Designing an antibody Fv against a MoaD/ThiS family protein

The target is a MoaD/ThiS family protein: MATQIVMDHSGDMRHHFDPTDAHASAEARRRFETLIAAGFTAAVRMRPGDVRRLTAFDPHADETVFFPRLVGG

The starting Fv, numbered sequentially along each chain: VH: EVQLVESGGGLVQPGGSLRLSCAASGFTFSSYFMNWVRQAPGKGLEWVANIMRNDEFRYYVDSVRGRFTISRDNAKNSLYLQMNSLRAEDTAVYYCARDYIPKKPSDTEETHYWGQGTLVTVSS VL: DIQMTQSPSTLSASVGDRVTITCRASQSIGNYLAWYQQKPRKAPKLLIYKASILQSGVPSRFSGSGSGTEFTLTISSLQPDDFATYYCQQGDDLPWTFGGGTKVEIK

Here is the predicted structure of the unmutated complex.
């Protein structure tokens, strides 16, 4: 199972999906693209406290986090 | 009233360790991303580290990666910076700062808070 | 890392002058740029976010403009309280880098 985690003002929303299921993977791709267009930053976790920025959907990523860009502070 | 109060700064020898704390009050601490930003005496600002709402996601500037650890205790409304293998170039005032998280990326509502800082001096 | 270049590094001005400070990014950052004011021995204070939006409580003589790679902070009529150092910071990509600062001094 893979996970997309959306972090916004209201909390963290986790979306679990089976990356081998074509319908679930297509939904995950659409979510990625929608969130990027809305101004989120996406990253994949390499290890605790270390993430790598993603600019395109990675169908092999186990855990992808989405968080807002810095507005100030 | 939102407050951020840093503590734990002081004089330490190169190679030493120091733990900074930031006590938060006046807001729901667990809902915010937090940052450490530093300023060497007479120099500009440098972002050091960020932590999201829990300990899962942390970011560091390259110069401190592997030596510094950002952490938080949401039950105690506290942010921490564990600094190991300290170097003279780590000498700075360290600020904790609250990162704004908009309701959606296009939102413009914002309140920003920085603490008053704590001085770390790394010297023989 | 995104490099942020501020100019000038020091600016001498008189009360009432129009002051313009420039910040340039090494790549497009959209409008994810903030301006801070810092007085000696004090924490930075946010003035402007999203390139052009005034933070609550900031006097209307401050304004910001720009997008992409070039940004300006303008003080339309400099007041005694405005003698300070100003920093830009990009919020588009980690690490969230600052410009080198612009010190505004009394002429």
């Amino acid at each position: 199972m893979a996970t997309q985690i959306v972090m916004d003002h209201s909390g963290d929303m986790r979306h679990h999906f089976d990356p081998t299921d074509a319908h679930a993977s297509a939904e995950a791709r659409r979510r990625f693209e929608t969130l990027i267009a809305a101004g989120f930053t996406a990253a994949v976790r390499m290890r605790p406290g270390d993430v790598r920025r993603l600019t395109a959907f990675d169908p092999h990523a186990d855990e992808t986090v989405f968080f807002p860009r810095l507005v100030g502070g | 009233e939102v407050q951020l109060v840093e503590s734990g700064g002081g004089l330490v020898q190169p190679g030493g360790s120091l733990r900074l704390s930031c006590a938060a009050s006046g807001f729901t601490f667990s809902s915010y991303f937090m940052n450490w930003v530093r300023q060497a005496p007479g120099k500009g600002l440098e972002w050091v580290a960020n932590i999201m709402r829990n300990d899962e996601f942390r970011y560091y500037v390259d110069s401190v990666r592997g030596r510094f650890t950002i952490s938080r205790d949401n039950a105690k409304n506290s942010l921490y910076l564990q600094m190991n293998s300290l170097r003279a170039e780590d000498t700075a005032v360290y600020y904790c700062a609250r990162d704004y998280i908009p309701k959606k990326p296009s939102d413009t509502e914002e309140t920003h808070y920085w603490g008053q800082g704590t001085l770390v001096t790394v010297s023989s | 890392d995104i490099q942020m270049t501020q100019s000038p590094s020091t600016l001498s001005a008189s009360v009432g002058d129009r002051v313009t400070i420039t910040c340039r990014a090494s790549q497009s950052i959209g409008n994810y740029l903030a301006w801070y004011q810092q007085k000696p021995r004090k924490a930075p204070k946010l003035l402007i976010y999203k390139a052009s939006i005034l933070q609550s409580g900031v006097p209307s003589r401050f304004s910001g403009s720009g997008s992409g790679t070039e940004f300006t902070l303008t003080i339309s009529s400099l007041q005694p309280d405005d003698f300070a150092t100003y920093y830009c910071q990009q919020g588009d990509d980690l690490p969230w880098t600052f410009g080198g600062g612009t010190k505004v001094e009394i002429k």

All structures and binding changes here are computed predictions, not laboratory observations.

What does VH F57->L/P102->S do to the starting design, our first reference? These CDR-H2 and CDR-H3 residues have no known partners, because the Fv cannot be placed reliably on the target. The mutant is expected to be a weaker binder. Its placement is also uncertain, so contacts cannot say why.

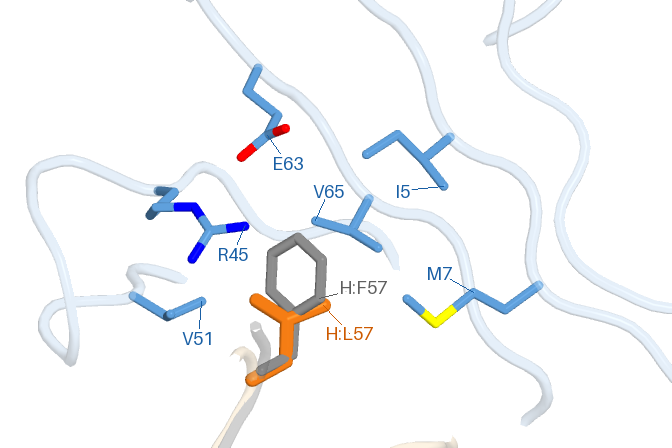
VH F57->L near target M7, V51 and V65, with the old side chain gray, the new one orange and target residues blue. In every panel, a dashed line is a polar contact in that particular model; the text follows the consensus of the predictions, so the two can differ.

What about VL D93->I, replacing a CDR-L3 charge whose partners are equally unknown? This is predicted to diminish binding. With the complex still unsettled, there is no structural explanation.

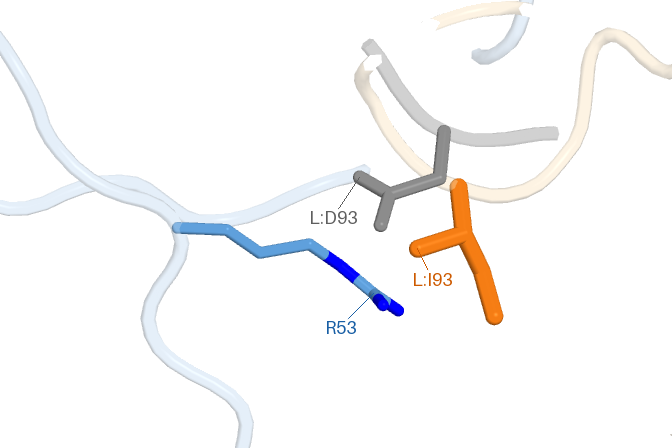
VL D93->I with target R53.

And VH R58->A, which trims a long, positive CDR-H2 side chain in that same unsettled complex? The modelled interface improves, and this mutant becomes the reference. The Fv now has a defined position, with VH A58 against target G49 and making a backbone hydrogen bond to target V51. Arginine may have been too bulky, or too positive for this arginine-rich region.

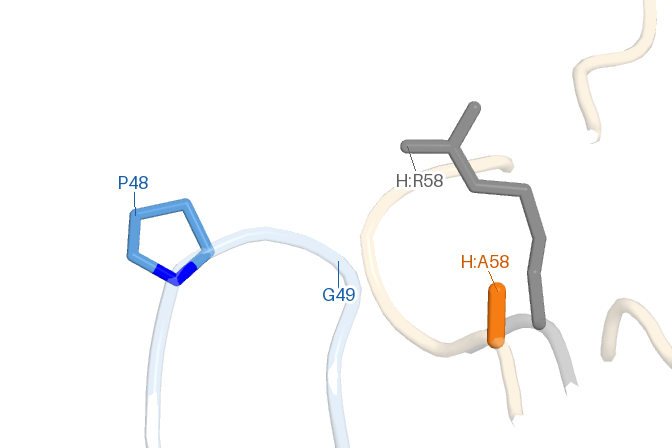
VH R58->A with target P48 and G49.

Does length matter in VH E56->D? The glutamate only grazes target R14, R45 and G49. Predicted binding is essentially unchanged, and the reference stays. Aspartate keeps the charge and hydrogen-bonds to target G49 through its backbone, which needs no particular side-chain length.

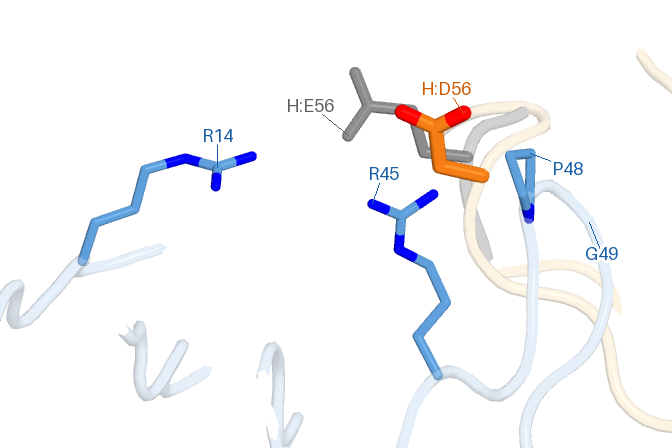
VH E56->D with target R14, R45 and G49.

What happens with VL L94->P, where the CDR-L3 leucine rests on target F67? The mutation is predicted to boost binding greatly and is carried forward. Proline lies against target T41 and R53 instead. VH P102 gains target V71, while VH H112 loses its packing against target G73 and VL D92 against target R69. Proline's rigid ring may hold the loop in a shape that suits this surface.

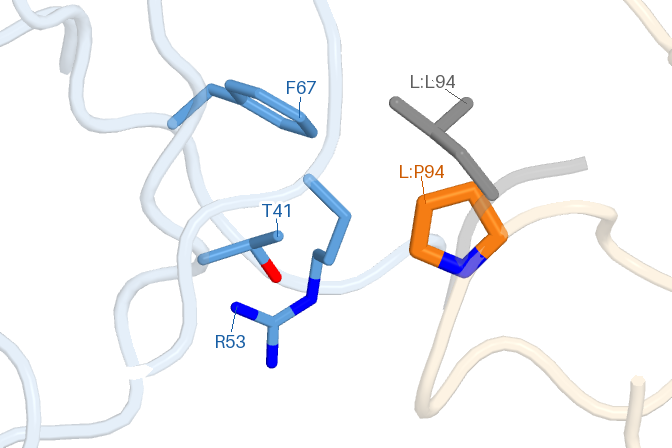
VL L94->P with target T41, R53 and F67.

Is there room for VH F33->W/VL G91->K? The CDR-H1 phenylalanine covers target M7, F67 and P68, and the CDR-L3 glycine makes a backbone hydrogen bond to target L70. The modelled interface deteriorates sharply, and the Fv loses its defined position. Both replacements are larger, so crowding is plausible, though either could be responsible.

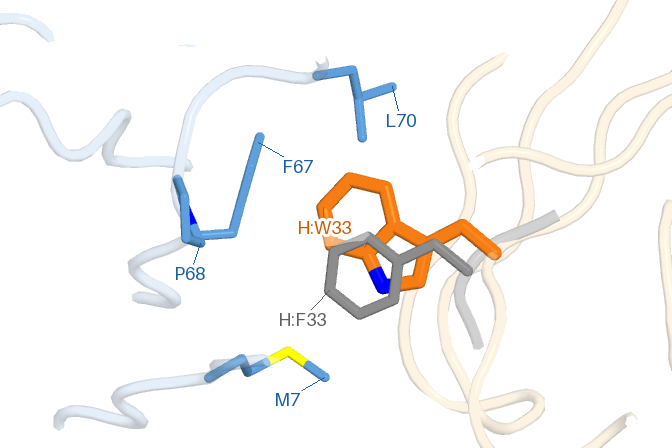
VH F33->W with target M7, F67, P68 and L70.

Can methionine stand in for a ring in VL W96->M? This CDR-L3 tryptophan contacts target F67 and L70. The mutant is expected to be a much weaker binder. Methionine scarcely reaches target L70, and VL G91 loses its hydrogen bond there, despite VH F33 gaining that leucine as a partner. A broad ring probably supports this hydrophobic patch better than a flexible chain.

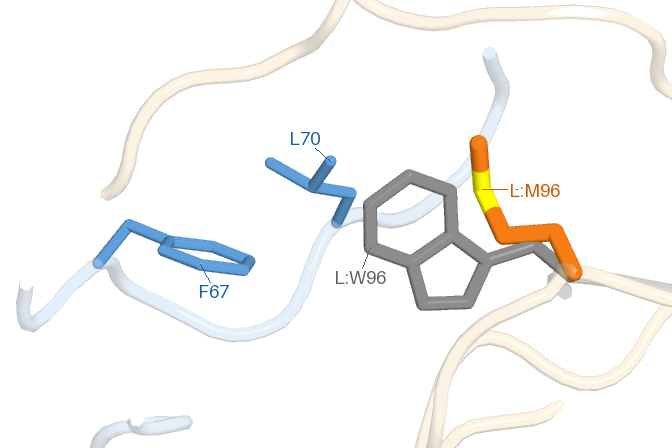
VL W96->M with target F67 and L70.

How does VH F57->Q/P102->L/VL D92->E fare? VH F57 nestles among target I5, M7, R45, V51 and V65, VH P102 touches target V71, and VL D92 holds target R69 by a salt bridge and a backbone hydrogen bond. The combination is predicted to destabilize the complex severely. Glutamine retains only target M7 and V65, leucine brushes target H9, and glutamate keeps the salt bridge but not the hydrogen bond. Removing the ring from a largely hydrophobic pocket is a likely cost, though it is not isolated here.

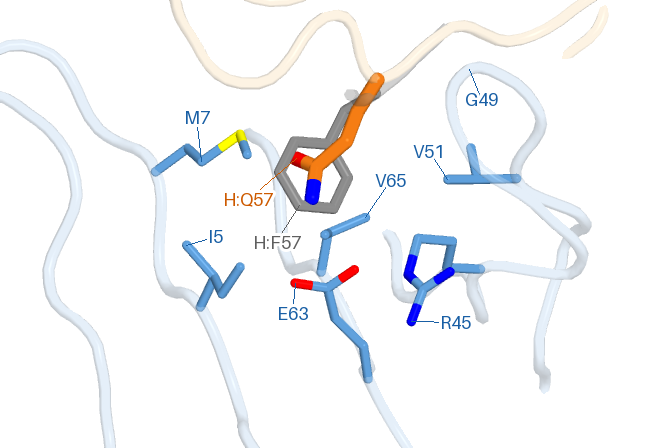
VH F57->Q with target I5, M7, R45, V51 and V65.

What of VH Y59->V, where the CDR-H2 tyrosine lies along target V51, R52 and R53? This is predicted to weaken binding. Valine makes only glancing contact with target V51 and F67, and VH A58, VH P102 and VL P94 each lose a partner. Valine seems too short to span the arginine side chains as a flat ring can.

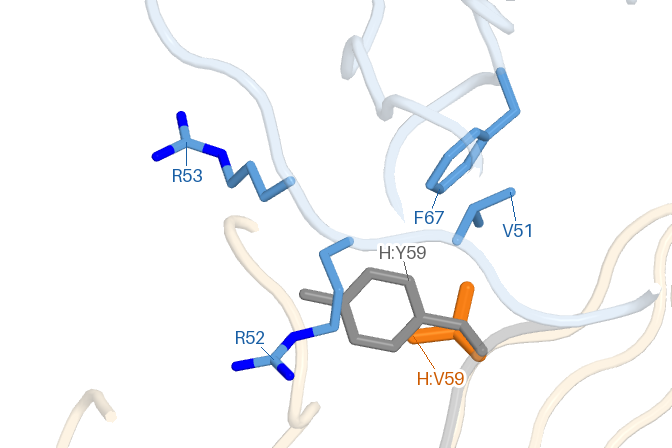
VH Y59->V with target V51, R52 and R53.

How would aliphatic side chains do in VH F33->I/VL G91->L? Again the phenylalanine covers target M7, F67 and P68, and the glycine bonds to the target L70 backbone. The mutant is predicted to diminish binding drastically. Both new residues touch target L70, and leucine also reaches target G72, but the original contacts vanish, as does the salt bridge from VH R53 to target D12. The added packing apparently cannot repay those losses.

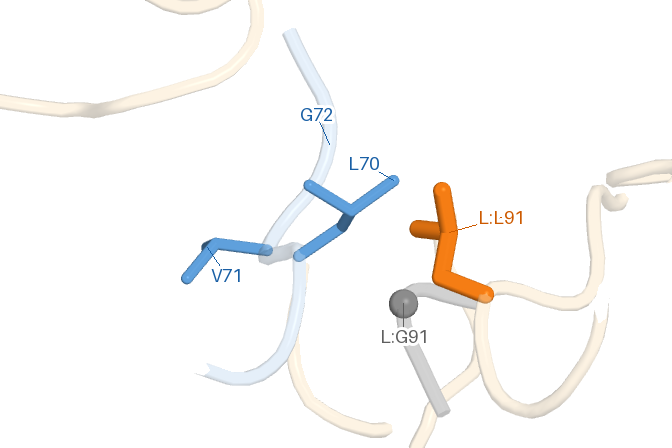
VL G91->L with target L70, V71 and G72.

What follows from VH F57->Y/VL D92->N? The phenylalanine occupies the pocket around target M7 and V65, while the aspartate pairs with target R69. The pair is predicted to stabilize the complex and joins the reference. Tyrosine keeps the ring's contacts and adds hydrogen bonds to target R14 and E63. Asparagine gives up the salt bridge but still hydrogen-bonds to target R69 and lies against it. A hydroxyl reaching the pocket's polar rim is an attractive explanation, but either mutation may contribute.

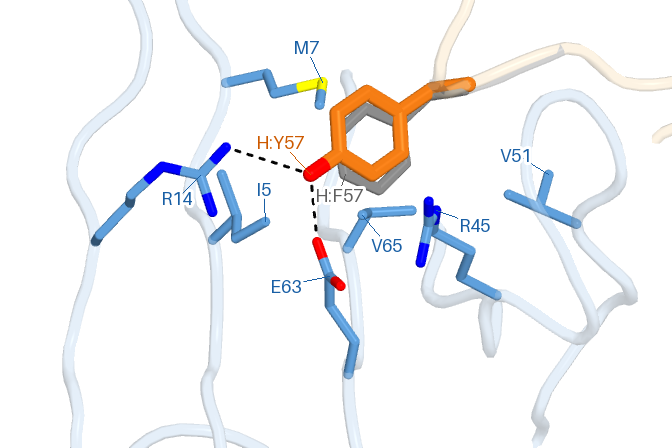
VH F57->Y with target M7, R14, V65 and E63.

Now, what about VH D99->T/VL Y32->F? The CDR-H3 aspartate skims target L70 and G72, and the CDR-L1 tyrosine leans on target R69. The modelled interface is about as good as before, so the reference stands. Both replacements keep those contacts, suggesting that neither the charge nor the tyrosine hydroxyl is essential.

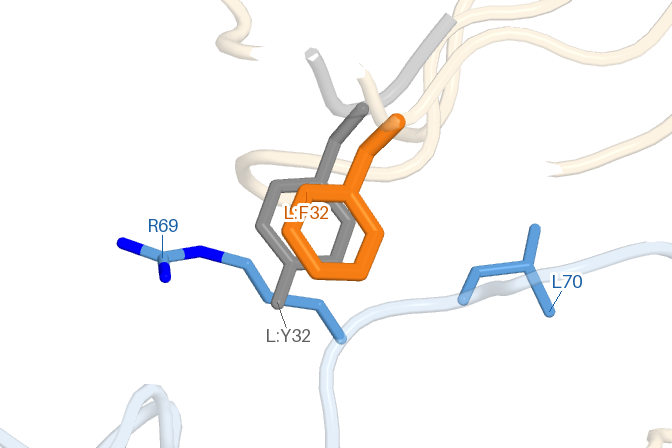
VL Y32->F with target R69 and L70.

Does VH Y59->V behave differently beside the new VH Y57? Tyrosine 59 still spans target V51, R52 and R53. Once more, the mutant is expected to be a weaker binder. Valine just grazes target V51 and no other contacts shift, which points more directly to the lost ring.

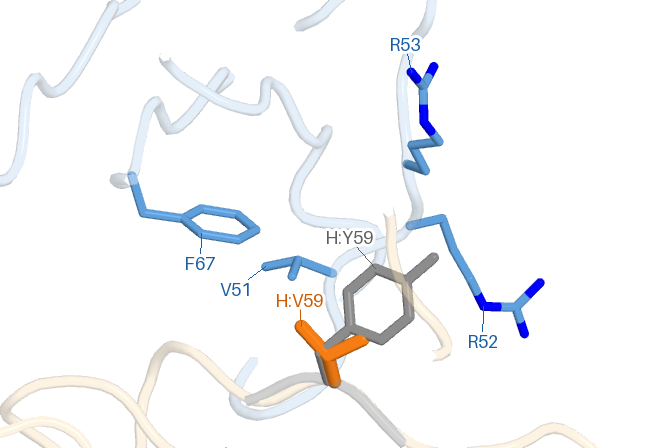
VH Y59->V with target V51, R52 and R53.

Where does VH E56->K/VL Y32->N/G91->T lead? The glutamate now forms a salt bridge with target R45 and backbone hydrogen bonds to target R45 and G49. The tyrosine rests on target R69, and the glycine bonds to target L70. The modelled interface deteriorates. Lysine keeps the G49 bond but loses R45 and brings its positive charge near target R14. Asparagine still touches target R69, while threonine loses the L70 bond. Charge repulsion and that missing bond are both plausible causes.

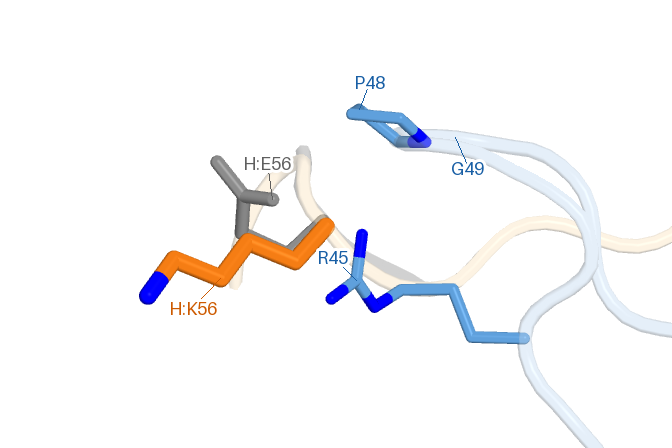
VH E56->K with target R45, P48 and G49.

What would you expect from VH Y57->M/K103->N? The tyrosine fills its pocket and bonds to target R14 and E63, and the CDR-H3 lysine lies on target H9. This is predicted to weaken binding substantially. Methionine keeps only target M7, R45 and V65, asparagine hardly meets target H9, and neighboring CDR-H2 contacts loosen. Every mutant lacking a ring at VH 57 has fared worse, suggesting a need for one, although each carried other mutations.

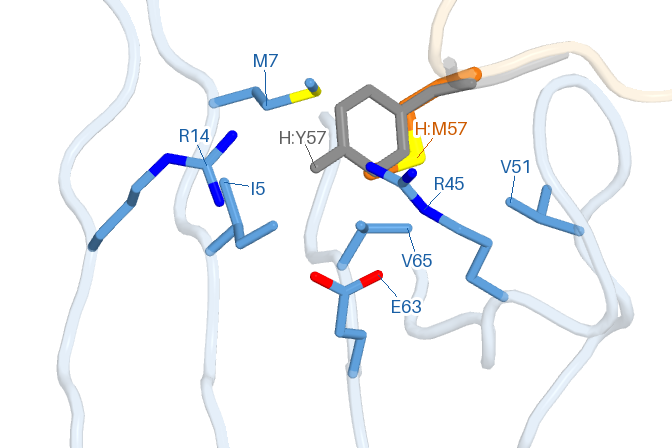
VH Y57->M with target M7, R14, E63 and V65.

How about VH P102->G/T111->N/VL W96->Y? The proline now only brushes target H9, the CDR-H3 threonine has no lasting target contact, and the tryptophan touches target F67 and L70. These mutations are predicted to strengthen binding, and all are kept. Glycine lightly touches target P68, R69 and V71, asparagine makes no lasting contact, and tyrosine retains target L70. VH W114 takes over from VH H112 in hydrogen-bonding to the target G73 backbone. A more flexible CDR-H3 may settle better while VL 96 stays aromatic, but the contacts do not clearly explain the gain.

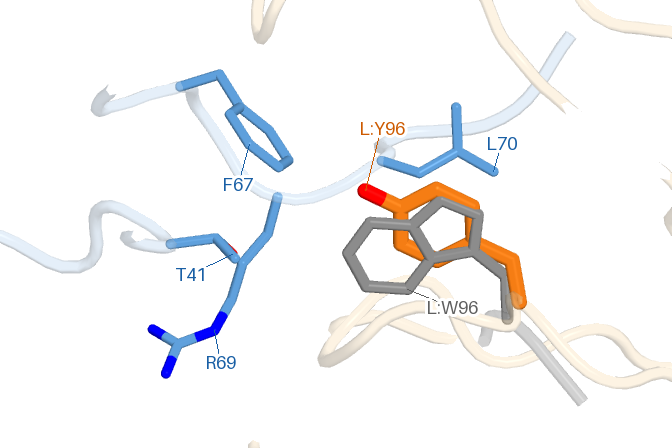
VL W96->Y with target F67, R69 and L70.

And VL G91->W alone, at the glycine that bonds to the target L70 backbone? This is predicted to destabilize the complex strongly. Tryptophan touches target L70, V71 and G72, yet the hydrogen bond disappears and VH E56 and Y57 each lose a contact. As with the other replacements here, a side chain probably keeps the backbones from approaching closely.

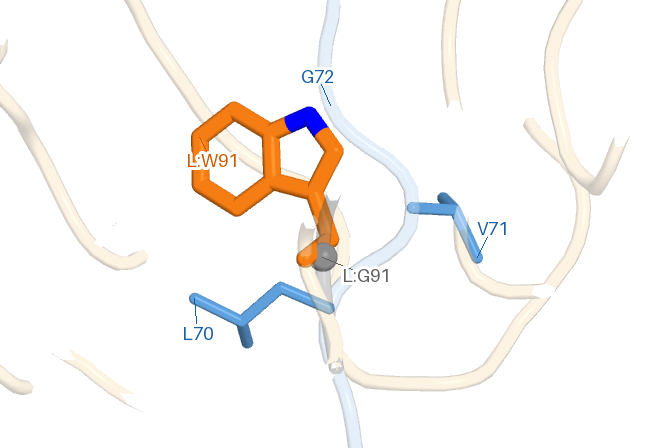
VL G91->W with target L70, V71 and G72.

The best design, expected to be a much stronger binder than the start, carries VH F57->Y/R58->A/P102->G/T111->N and VL D92->N/L94->P/W96->Y: VH: EVQLVESGGGLVQPGGSLRLSCAASGFTFSSYFMNWVRQAPGKGLEWVANIMRNDEYAYYVDSVRGRFTISRDNAKNSLYLQMNSLRAEDTAVYYCARDYIGKKPSDTEENHYWGQGTLVTVSS VL: DIQMTQSPSTLSASVGDRVTITCRASQSIGNYLAWYQQKPRKAPKLLIYKASILQSGVPSRFSGSGSGTEFTLTISSLQPDDFATYYCQQGNDPPYTFGGGTKVEIK

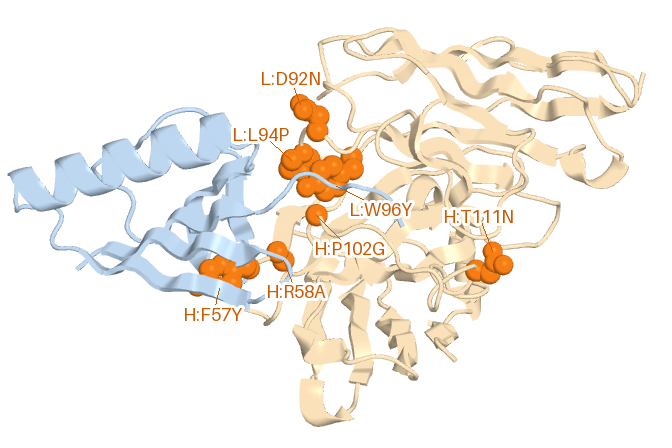
The whole final complex, with the target pale blue, the binder pale orange and side chains that differ from the start as orange spheres.

So what does this target want? Along its strands, the predictions favor an aromatic CDR-H2: VH Y57 in the pocket of target I5, M7, V51 and V65, with its hydroxyl at target E63, and VH Y59 across target V51 to R53. Between them, a small VH A58 suits the close backbone pairing. They favor an acid at VH 56 near target R45, and keep VH F33 over target M7 and F67.

At the target's C-terminal tail, the predictions favor VL G91 for its backbone bond to target L70, an aromatic VL 96 against that leucine, and a hydrogen-bonding VL 92 at target R69. Nearby, they favor proline at VL 94 and keep VL D93, which pairs with target R53. They disfavor any tested side chain at VL 91, positive charge at VH 56 or 58, and loss of the rings at VH 57, VH 59 or VL 96, with the firmest evidence coming from mutations made alone.